Fitting a minibinder to the helical face of an HPt domain

A protein surface built from helices offers few free backbone groups to pair with, so a binder must work mostly through side chains. This site, on a bacterial HPt domain-containing protein, mixes aliphatic and aromatic residues with glutamines, hydroxyl groups and a glutamate. The problem is to cover the oily parts without stranding polar groups away from water.

The target sequence: MSDSKKTYTRKPSPPSTNLPLFDPKSLLEIGDQNFVHQMTDQLVQAMEIRLPLLEAAISNQDQSSIQQISHWMKGVLGTCCLYRAAYIAAEINNVASNKNYIPKQSKLYNQLITTWSQTRDIIKDYQKTLGS

The starting 64-residue minibinder: SAQALGNQMVKKFHELMAAGAPPRPVRLVLRLIGIFIAILPPDEARELARQRREQKREFKRRRS

Modelled complex:
Amino acid sequence: MSDSKKTYTRKPSPPSTNLPLFDPKSLLEIGDQNFVHQMTDQLVQAMEIRLPLLEAAISNQDQSSIQQISHWMKGVLGTCCLYRAAYIAAEINNVASNKNYIPKQSKLYNQLITTWSQTRDIIKDYQKTLGS
Amino acid sequence: SAQALGNQMVKKFHELMAAGAPPRPVRLVLRLIGIFIAILPPDEARELARQRREQKREFKRRRS
Repeated sequence: MSDSKKTYTRKPSPPSTNLPLFDPKSLLEIGDQNFVHQMTDQLVQAMEIRLPLLEAAISNQDQSSIQQISHWMKGVLGTCCLYRAAYIAAEINNVASNKNYIPKQSKLYNQLITTWSQTRDIIKDYQKTLGS
Repeated sequence: SAQALGNQMVKKFHELMAAGAPPRPVRLVLRLIGIFIAILPPDEARELARQRREQKREFKRRRS
């Protein structure tokens, strides 16, 4: 299922500030601290590549690319326990199918960038506690 | 490397299945493997994607 209209149009979502920036409990169920370190390194690299592509897609009003990139980000960020950024990526994905929401996409992207900067800092701090 | 993490998670999938782990951590490992398939160069991704499809079938058989 690509988009959920329920996510966009109905229940007031909690503000994104109610979600943790990073809560690695689920990752620690799978692997050890070194695994989480390596996983978050790969995630940061992948996000650094994809964020400029999303920005360009929004600037070009390329709704298909916005949908594809935000869908990828929603899945990757959520799976890697980056819940606040994942929520914003999901919001971008939810509005990507409708040209009437173009101004909202730019605002959401700015929120994503701000949240991602905070998230990256938290990841780096967490990695320092892992002894590397 | 992303390839090394992918291989590590394939190993983790088999460990969880052998241990009879609950479905949630098994599904999480399968999702993580999917992430690395999206990151890897196509040649490396092809084998990991084949393994993931097999693992999904194995997981489904256990639950049926």

All structures and outcomes here come from computer prediction, and none from experiment. Each variant is made from and compared with the parent, the best design so far.

The first variant, I39S, replaces an isoleucine in the binder's second helix that rests against target Ala46. Predicted binding is weaker. The binder cannot be placed reliably, so lost nonpolar contact is only a plausible explanation.

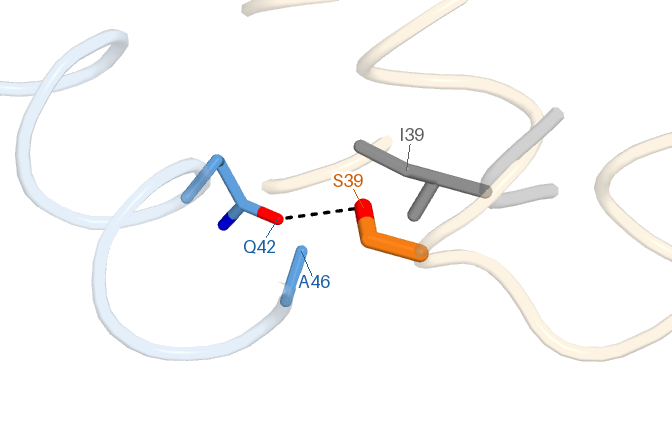
I39S beside target Gln42 and Ala46, with the old side chain in gray, the new one in orange and target residues in blue. Here and below, any dashes link polar atoms that lie close in one sampled model; the discussion ignores those that don't recur across predictions.

L5Q/R31E changes a first-helix leucine lying against target Phe35 and Gln38, and a second-helix arginine touching target Thr79. The predicted effect is strongly negative. No dependable arrangement emerges, and either replacement could be responsible.

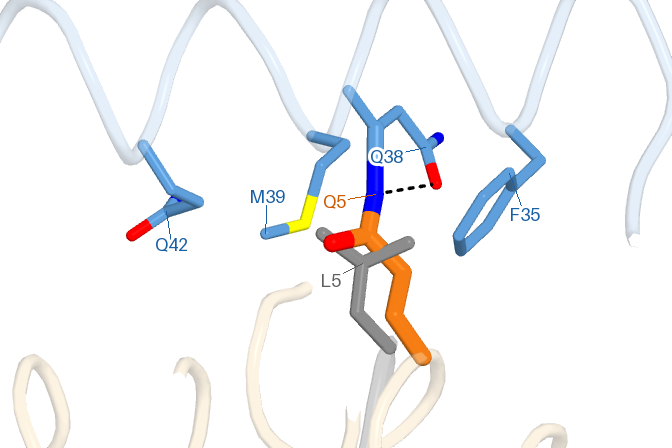
L5Q with target Phe35, Gln38, Met39 and Gln42.

In L28I/I39S, the serine replacement is paired with a change to binder Leu28, which meets target Ser26 and Ile30. The variant is inferior by the score. Ile28 keeps only Ile30, Ser39 trades Ala46 for a hydrogen bond to target Gln42, and binder Lys12 loses its hydrogen bond to the Ile30 backbone. Since I39S is unfavorable alone, the role of L28I is unclear.

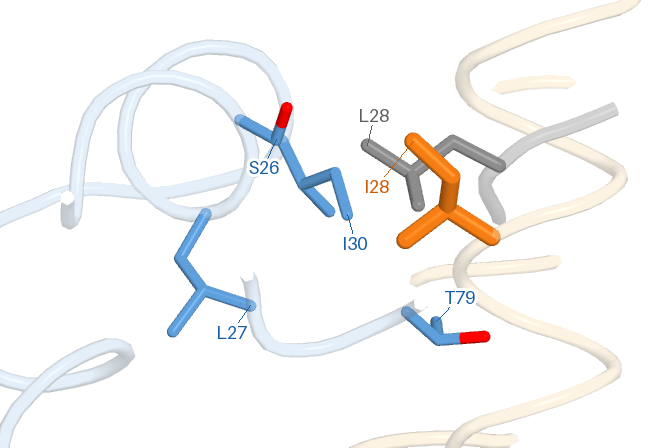
L28I among target Ser26, Leu27, Ile30 and Thr79.

L5K changes only the leucine that touches target Phe35 and Gln38. It is predicted to be very damaging. The binder's placement becomes uncertain, but a charged side chain is probably a poor substitute for leucine against that ring.

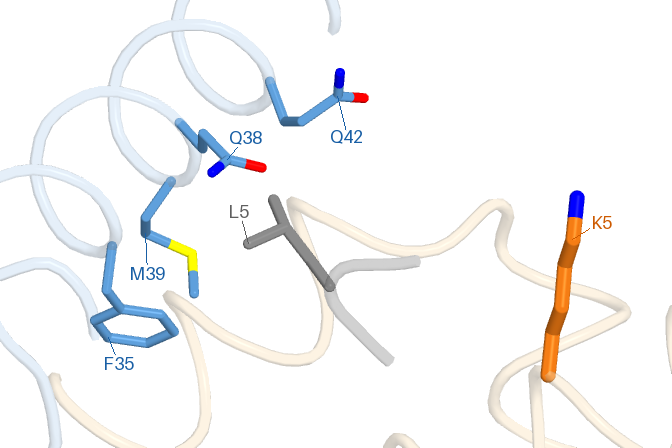
L5K laid onto the parent's pose, near target Phe35, Gln38, Met39 and Gln42.

L32V shortens a second-helix side chain in the middle of the interface, where leucine contacts target Leu27, Met39 and Thr79. Predicted binding is much stronger, and this variant becomes the parent. Val32 sits against target Ile30, Phe35 and Met39. Binder Ile35 gains target Met39, binder Phe36 gains target Phe35, and the backbone of binder Ala38 hydrogen-bonds to target Trp72, although Lys12 gives up its hydrogen bond. The smaller residue may let the whole helix settle more snugly.

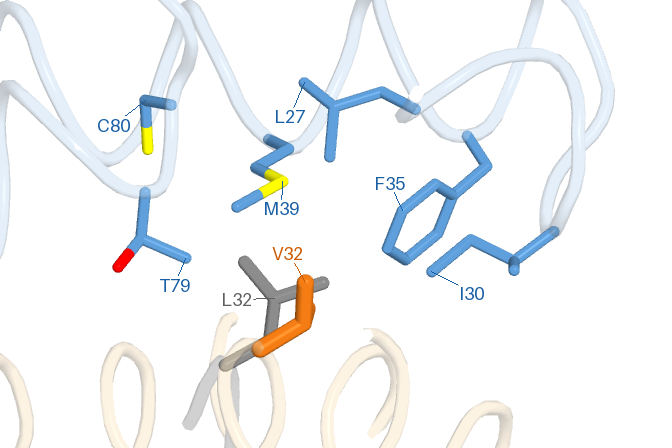
L32V surrounded by target Leu27, Ile30, Phe35, Met39, Thr79 and Cys80.

I39Q puts an amide where the parent's isoleucine now touches target Gln42 and Ala46. The predicted effect is negative. Glutamine only grazes Gln42, and the Trp72 hydrogen bond is among the contacts lost elsewhere, suggesting that a nonpolar residue here steadies the helix.

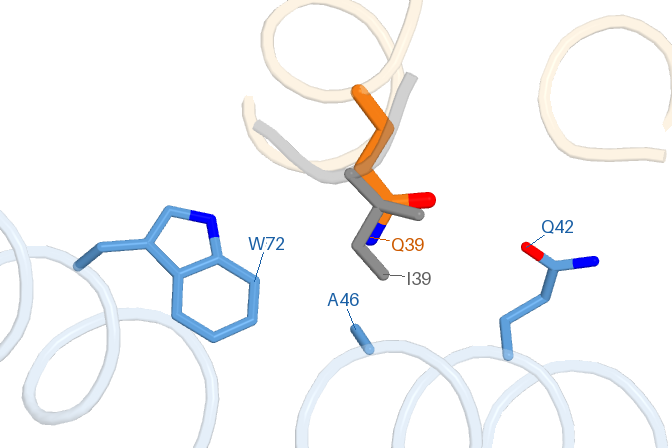
I39Q with target Gln42, Ala46 and Trp72.

On the first helix, M9S replaces a methionine spanning target Ile30 and Phe35. Predicted binding is far weaker. Serine scarcely reaches Phe35, and binder Ala2 and Ile39 both lose target Gln42. The new side chain is probably too short and polar to cover this patch.

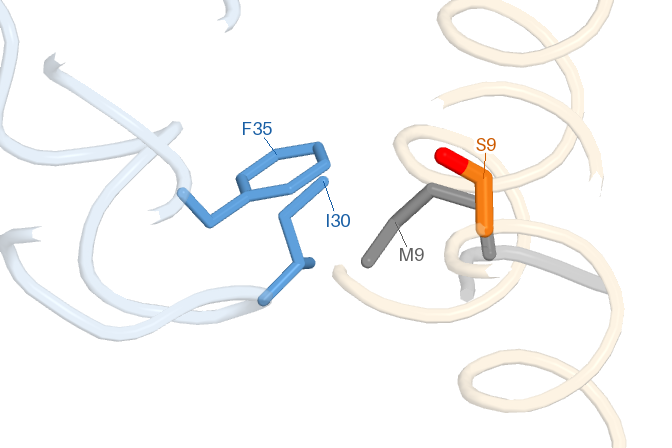
M9S facing target Ile30 and Phe35.

S1T/A2M alters the binder's amino terminus, where Ser1 brushes target Gln38 and Gln42 and Ala2 rests on Gln42. By the score, the pair is inferior. Thr1 makes no lasting contact and Met2 retains Gln42, while binder Ile35 loses target Met39 and binder Ile39 loses Gln42. Added bulk from either replacement may shift the second helix.

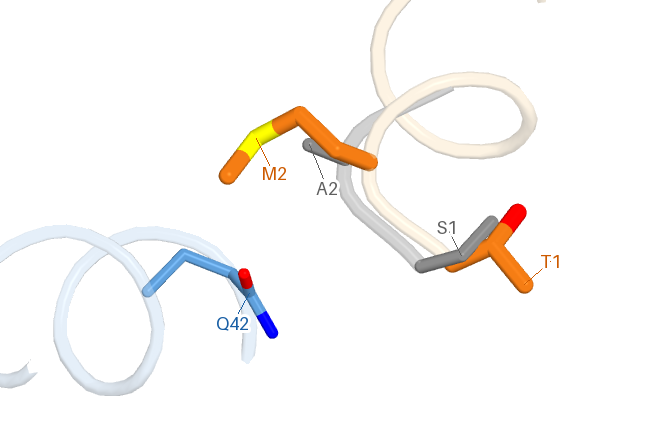
S1T/A2M near target Gln42.

I39K introduces a charge in place of the isoleucine against target Gln42 and Ala46. The predicted effect is strongly negative. Lysine only skims both, and binder Ala2, Val32 and Phe36 each lose a contact. Its charged tip likely favors water over this surface.

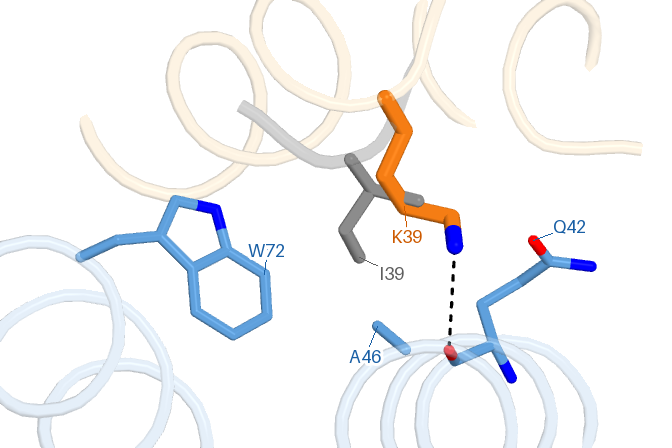
I39K alongside target Gln42, Ala46 and Trp72.

K12E/R31M replaces binder Lys12, which leans on target Ile30, and binder Arg31, which lightly touches target Thr79. The combination is predicted to be severely damaging. There is no trustworthy pose to inspect. Making the binder more negative near target Glu29 could be costly, but the two replacements cannot be separated.

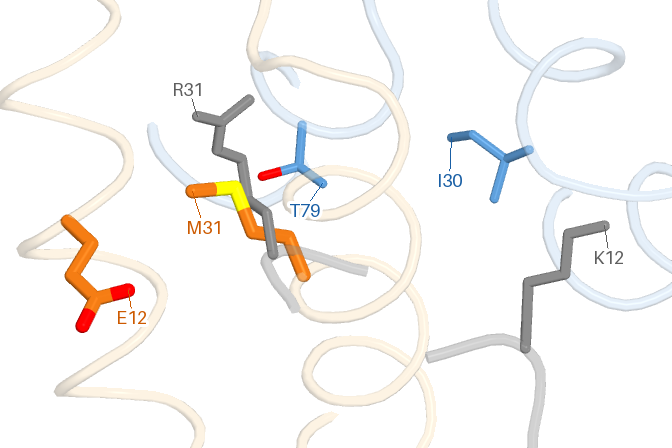
K12E/R31M with target Ile30 and Thr79.

Q8E turns a first-helix glutamine, in marginal contact with target Phe35, into an acid. It is predicted to be tolerated, with essentially no change, and the parent stays. Glu8 lies near the like-charged target Asp32, where surrounding water may soften the repulsion.

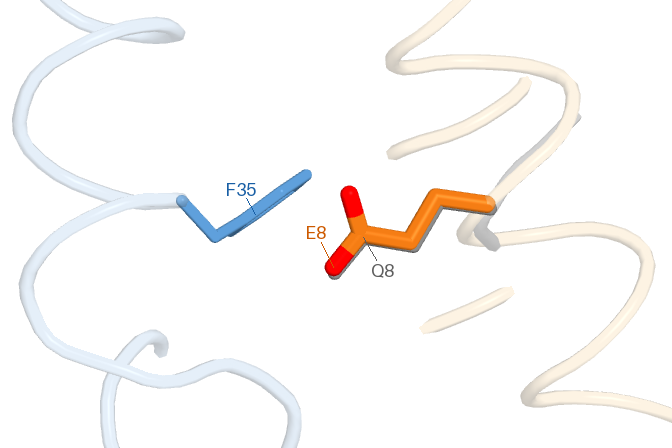
Q8E next to target Phe35.

V32I/A38E enlarges the valine against target Ile30, Phe35 and Met39, and replaces the alanine that touches and hydrogen-bonds to target Trp72. Predicted binding is weaker. Ile32 loses Ile30, while Glu38 makes a hydrogen bond to Trp72. Binder Phe36 moves from target Phe35 to Gln42, which binder Ile39 no longer touches. Either larger side chain could be disturbing the fit.

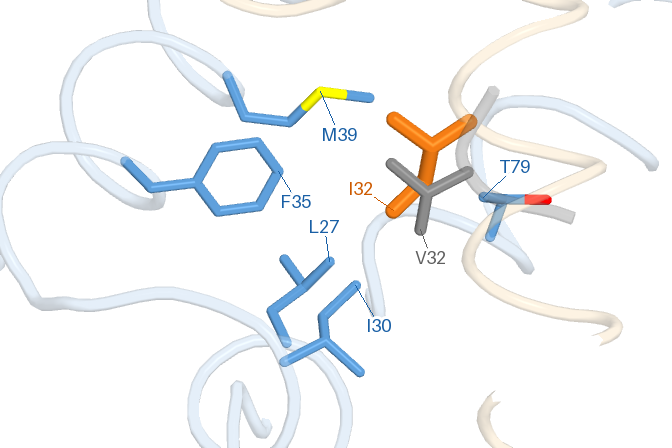
V32I amid target Leu27, Ile30, Phe35, Met39 and Thr79.

V29L lengthens a second-helix valine that sits on target Ile30. The variant is inferior by the score. Leucine keeps that contact and new ones form elsewhere, but binder Ala2, Met9 and Ile35 lose target Gln42, Ile30 and Met39, respectively. The extra length seems to nudge the binder out of position.

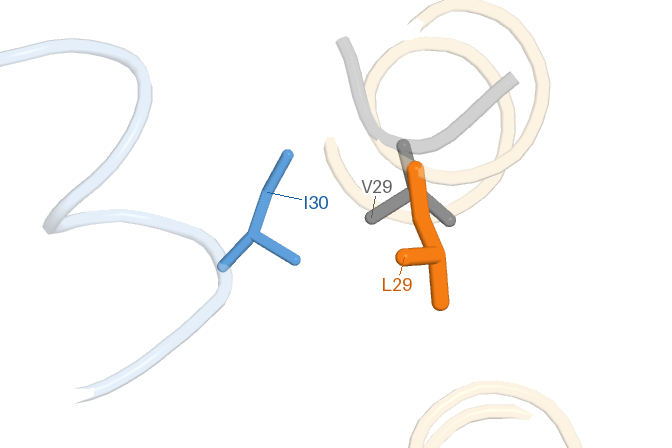
V29L against target Ile30.

V29F places an aromatic ring at the same contact with target Ile30. Predicted binding is much weaker. The ring reaches target Phe35 as well as Ile30, yet binder Met9 and Lys12 both lose Ile30. Together with the leucine result, this suggests that bulk here displaces useful neighbors.

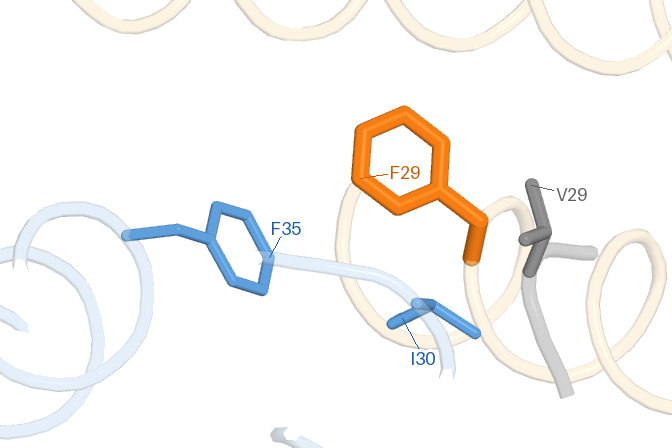
V29F with target Ile30 and Phe35.

P25L/R63I replaces a second-helix proline that just reaches target Ile30, and a third-helix arginine with no consistent target contact. The predicted effect is positive, and both replacements pass into the new parent. Leu25 lies against target Glu29, while Ile63 stays out of the interface. The added contact is a plausible cause, though neither replacement is tested alone.

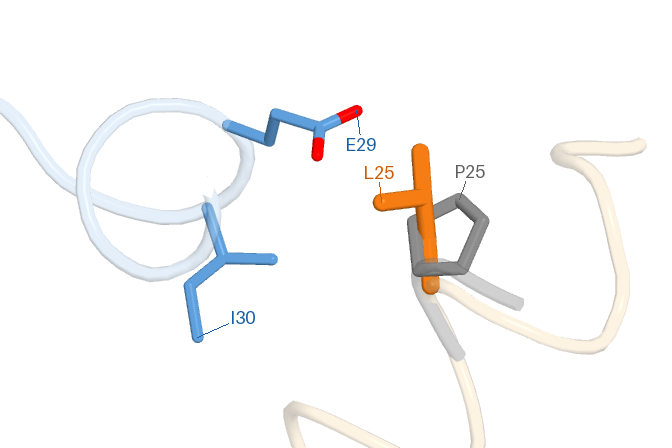
P25L beside target Glu29 and Ile30.

I35F enlarges the second-helix isoleucine that meets target Met39, Val76 and Thr79. It is predicted to be advantageous and is carried forward. The ring keeps those partners and adds target Leu43 and Cys80, apparently filling a hydrophobic hollow more completely. Binder Ile39 shifts from target Ala46 to Leu43 and Trp72, while binder Met9 loses target Ile30.

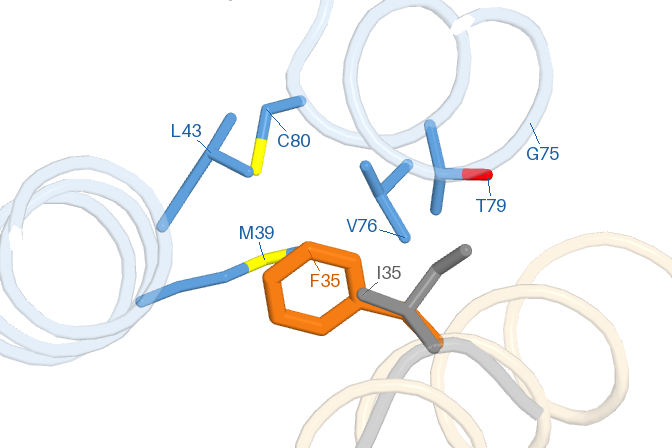
I35F among target Met39, Leu43, Gly75, Val76, Thr79 and Cys80.

F35Y adds a hydroxyl to that binder ring, within the same cluster of target residues. Predicted binding is about unchanged, so the parent keeps phenylalanine. Tyrosine preserves the ring's contacts and hydrogen-bonds to the backbone of target Met39 and Leu43. Those bonds may only repay the cost of removing the hydroxyl from water.

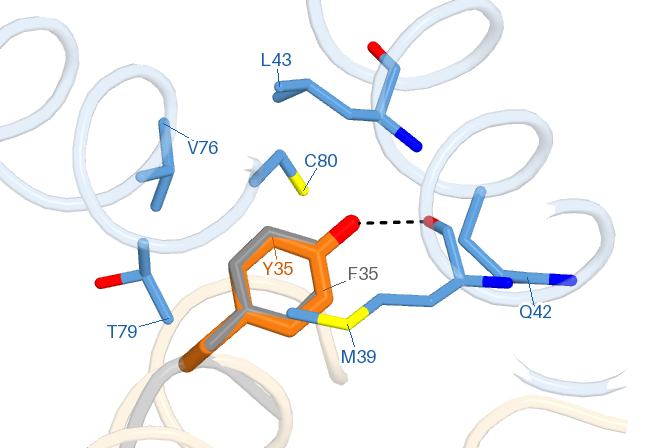
F35Y with target Met39, Gln42, Leu43, Val76, Thr79 and Cys80.

I39V trims the isoleucine now touching target Leu43 and Trp72. The predicted effect is neutral, and the parent is retained. Valine rests on target Ala46 instead. Unlike serine, glutamine and lysine, it preserves a branched, nonpolar surface, which probably explains the tolerance.

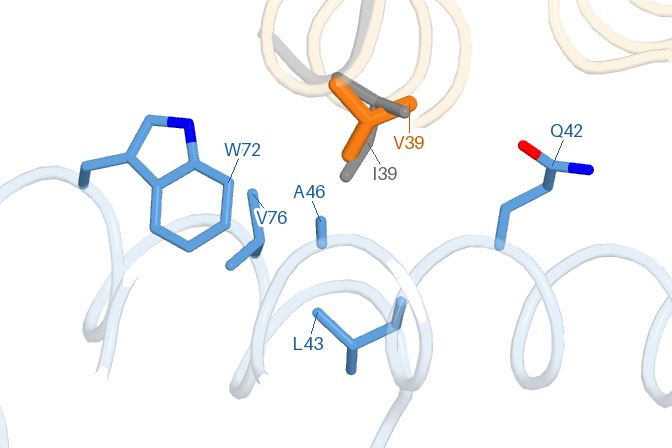
I39V near target Gln42, Leu43, Ala46, Trp72 and Val76.

The best design overall carries P25L/L32V/I35F/R63I. Its interface is modelled with confidence, and its predicted binding is much stronger than that of the start.

Its sequence: SAQALGNQMVKKFHELMAAGAPPRLVRLVLRVIGFFIAILPPDEARELARQRREQKREFKRRIS

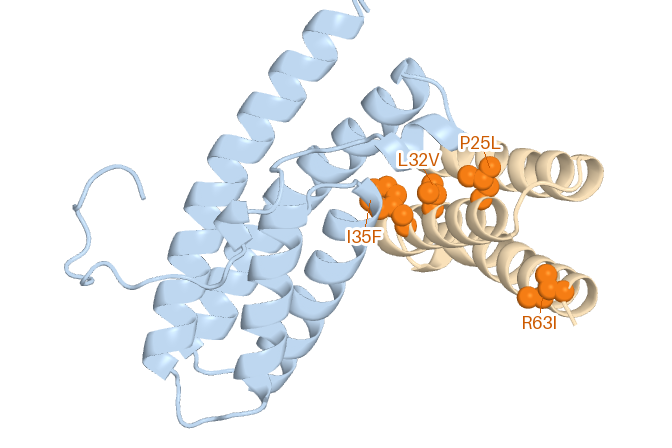
The final complex, with the target in pale blue, the binder in pale orange and side chains that differ from the start as orange spheres.

The predictions favor a largely nonpolar binder face with carefully matched side-chain sizes. On the second helix, position 35 suits phenylalanine or tyrosine, reaching toward target Leu43 and Cys80. Positions 29 and 32, near target Ile30, do best with compact valines, and position 39 prefers isoleucine or valine. Binder Phe36 covers target Phe35 and Met39, while Leu5 and Met9 approach target Phe35 from the first helix.

Around this core, binder Arg24 forms a salt bridge with target Glu29, binder Arg31 hydrogen-bonds to target Thr79, the binder's Ala38 backbone bonds to target Trp72, and binder Lys12, Leu25 and Leu28 surround target Ile30, though their individual contributions are untested. The predictions argue against polar or charged residues at binder positions 5, 9 and 39, extra bulk at 29, leucine at 32, and removing the positive charges at 12 and 31 together. They favor a larger side chain where the target appears to have room for it, and a compact one where its neighbors need to reach the surface.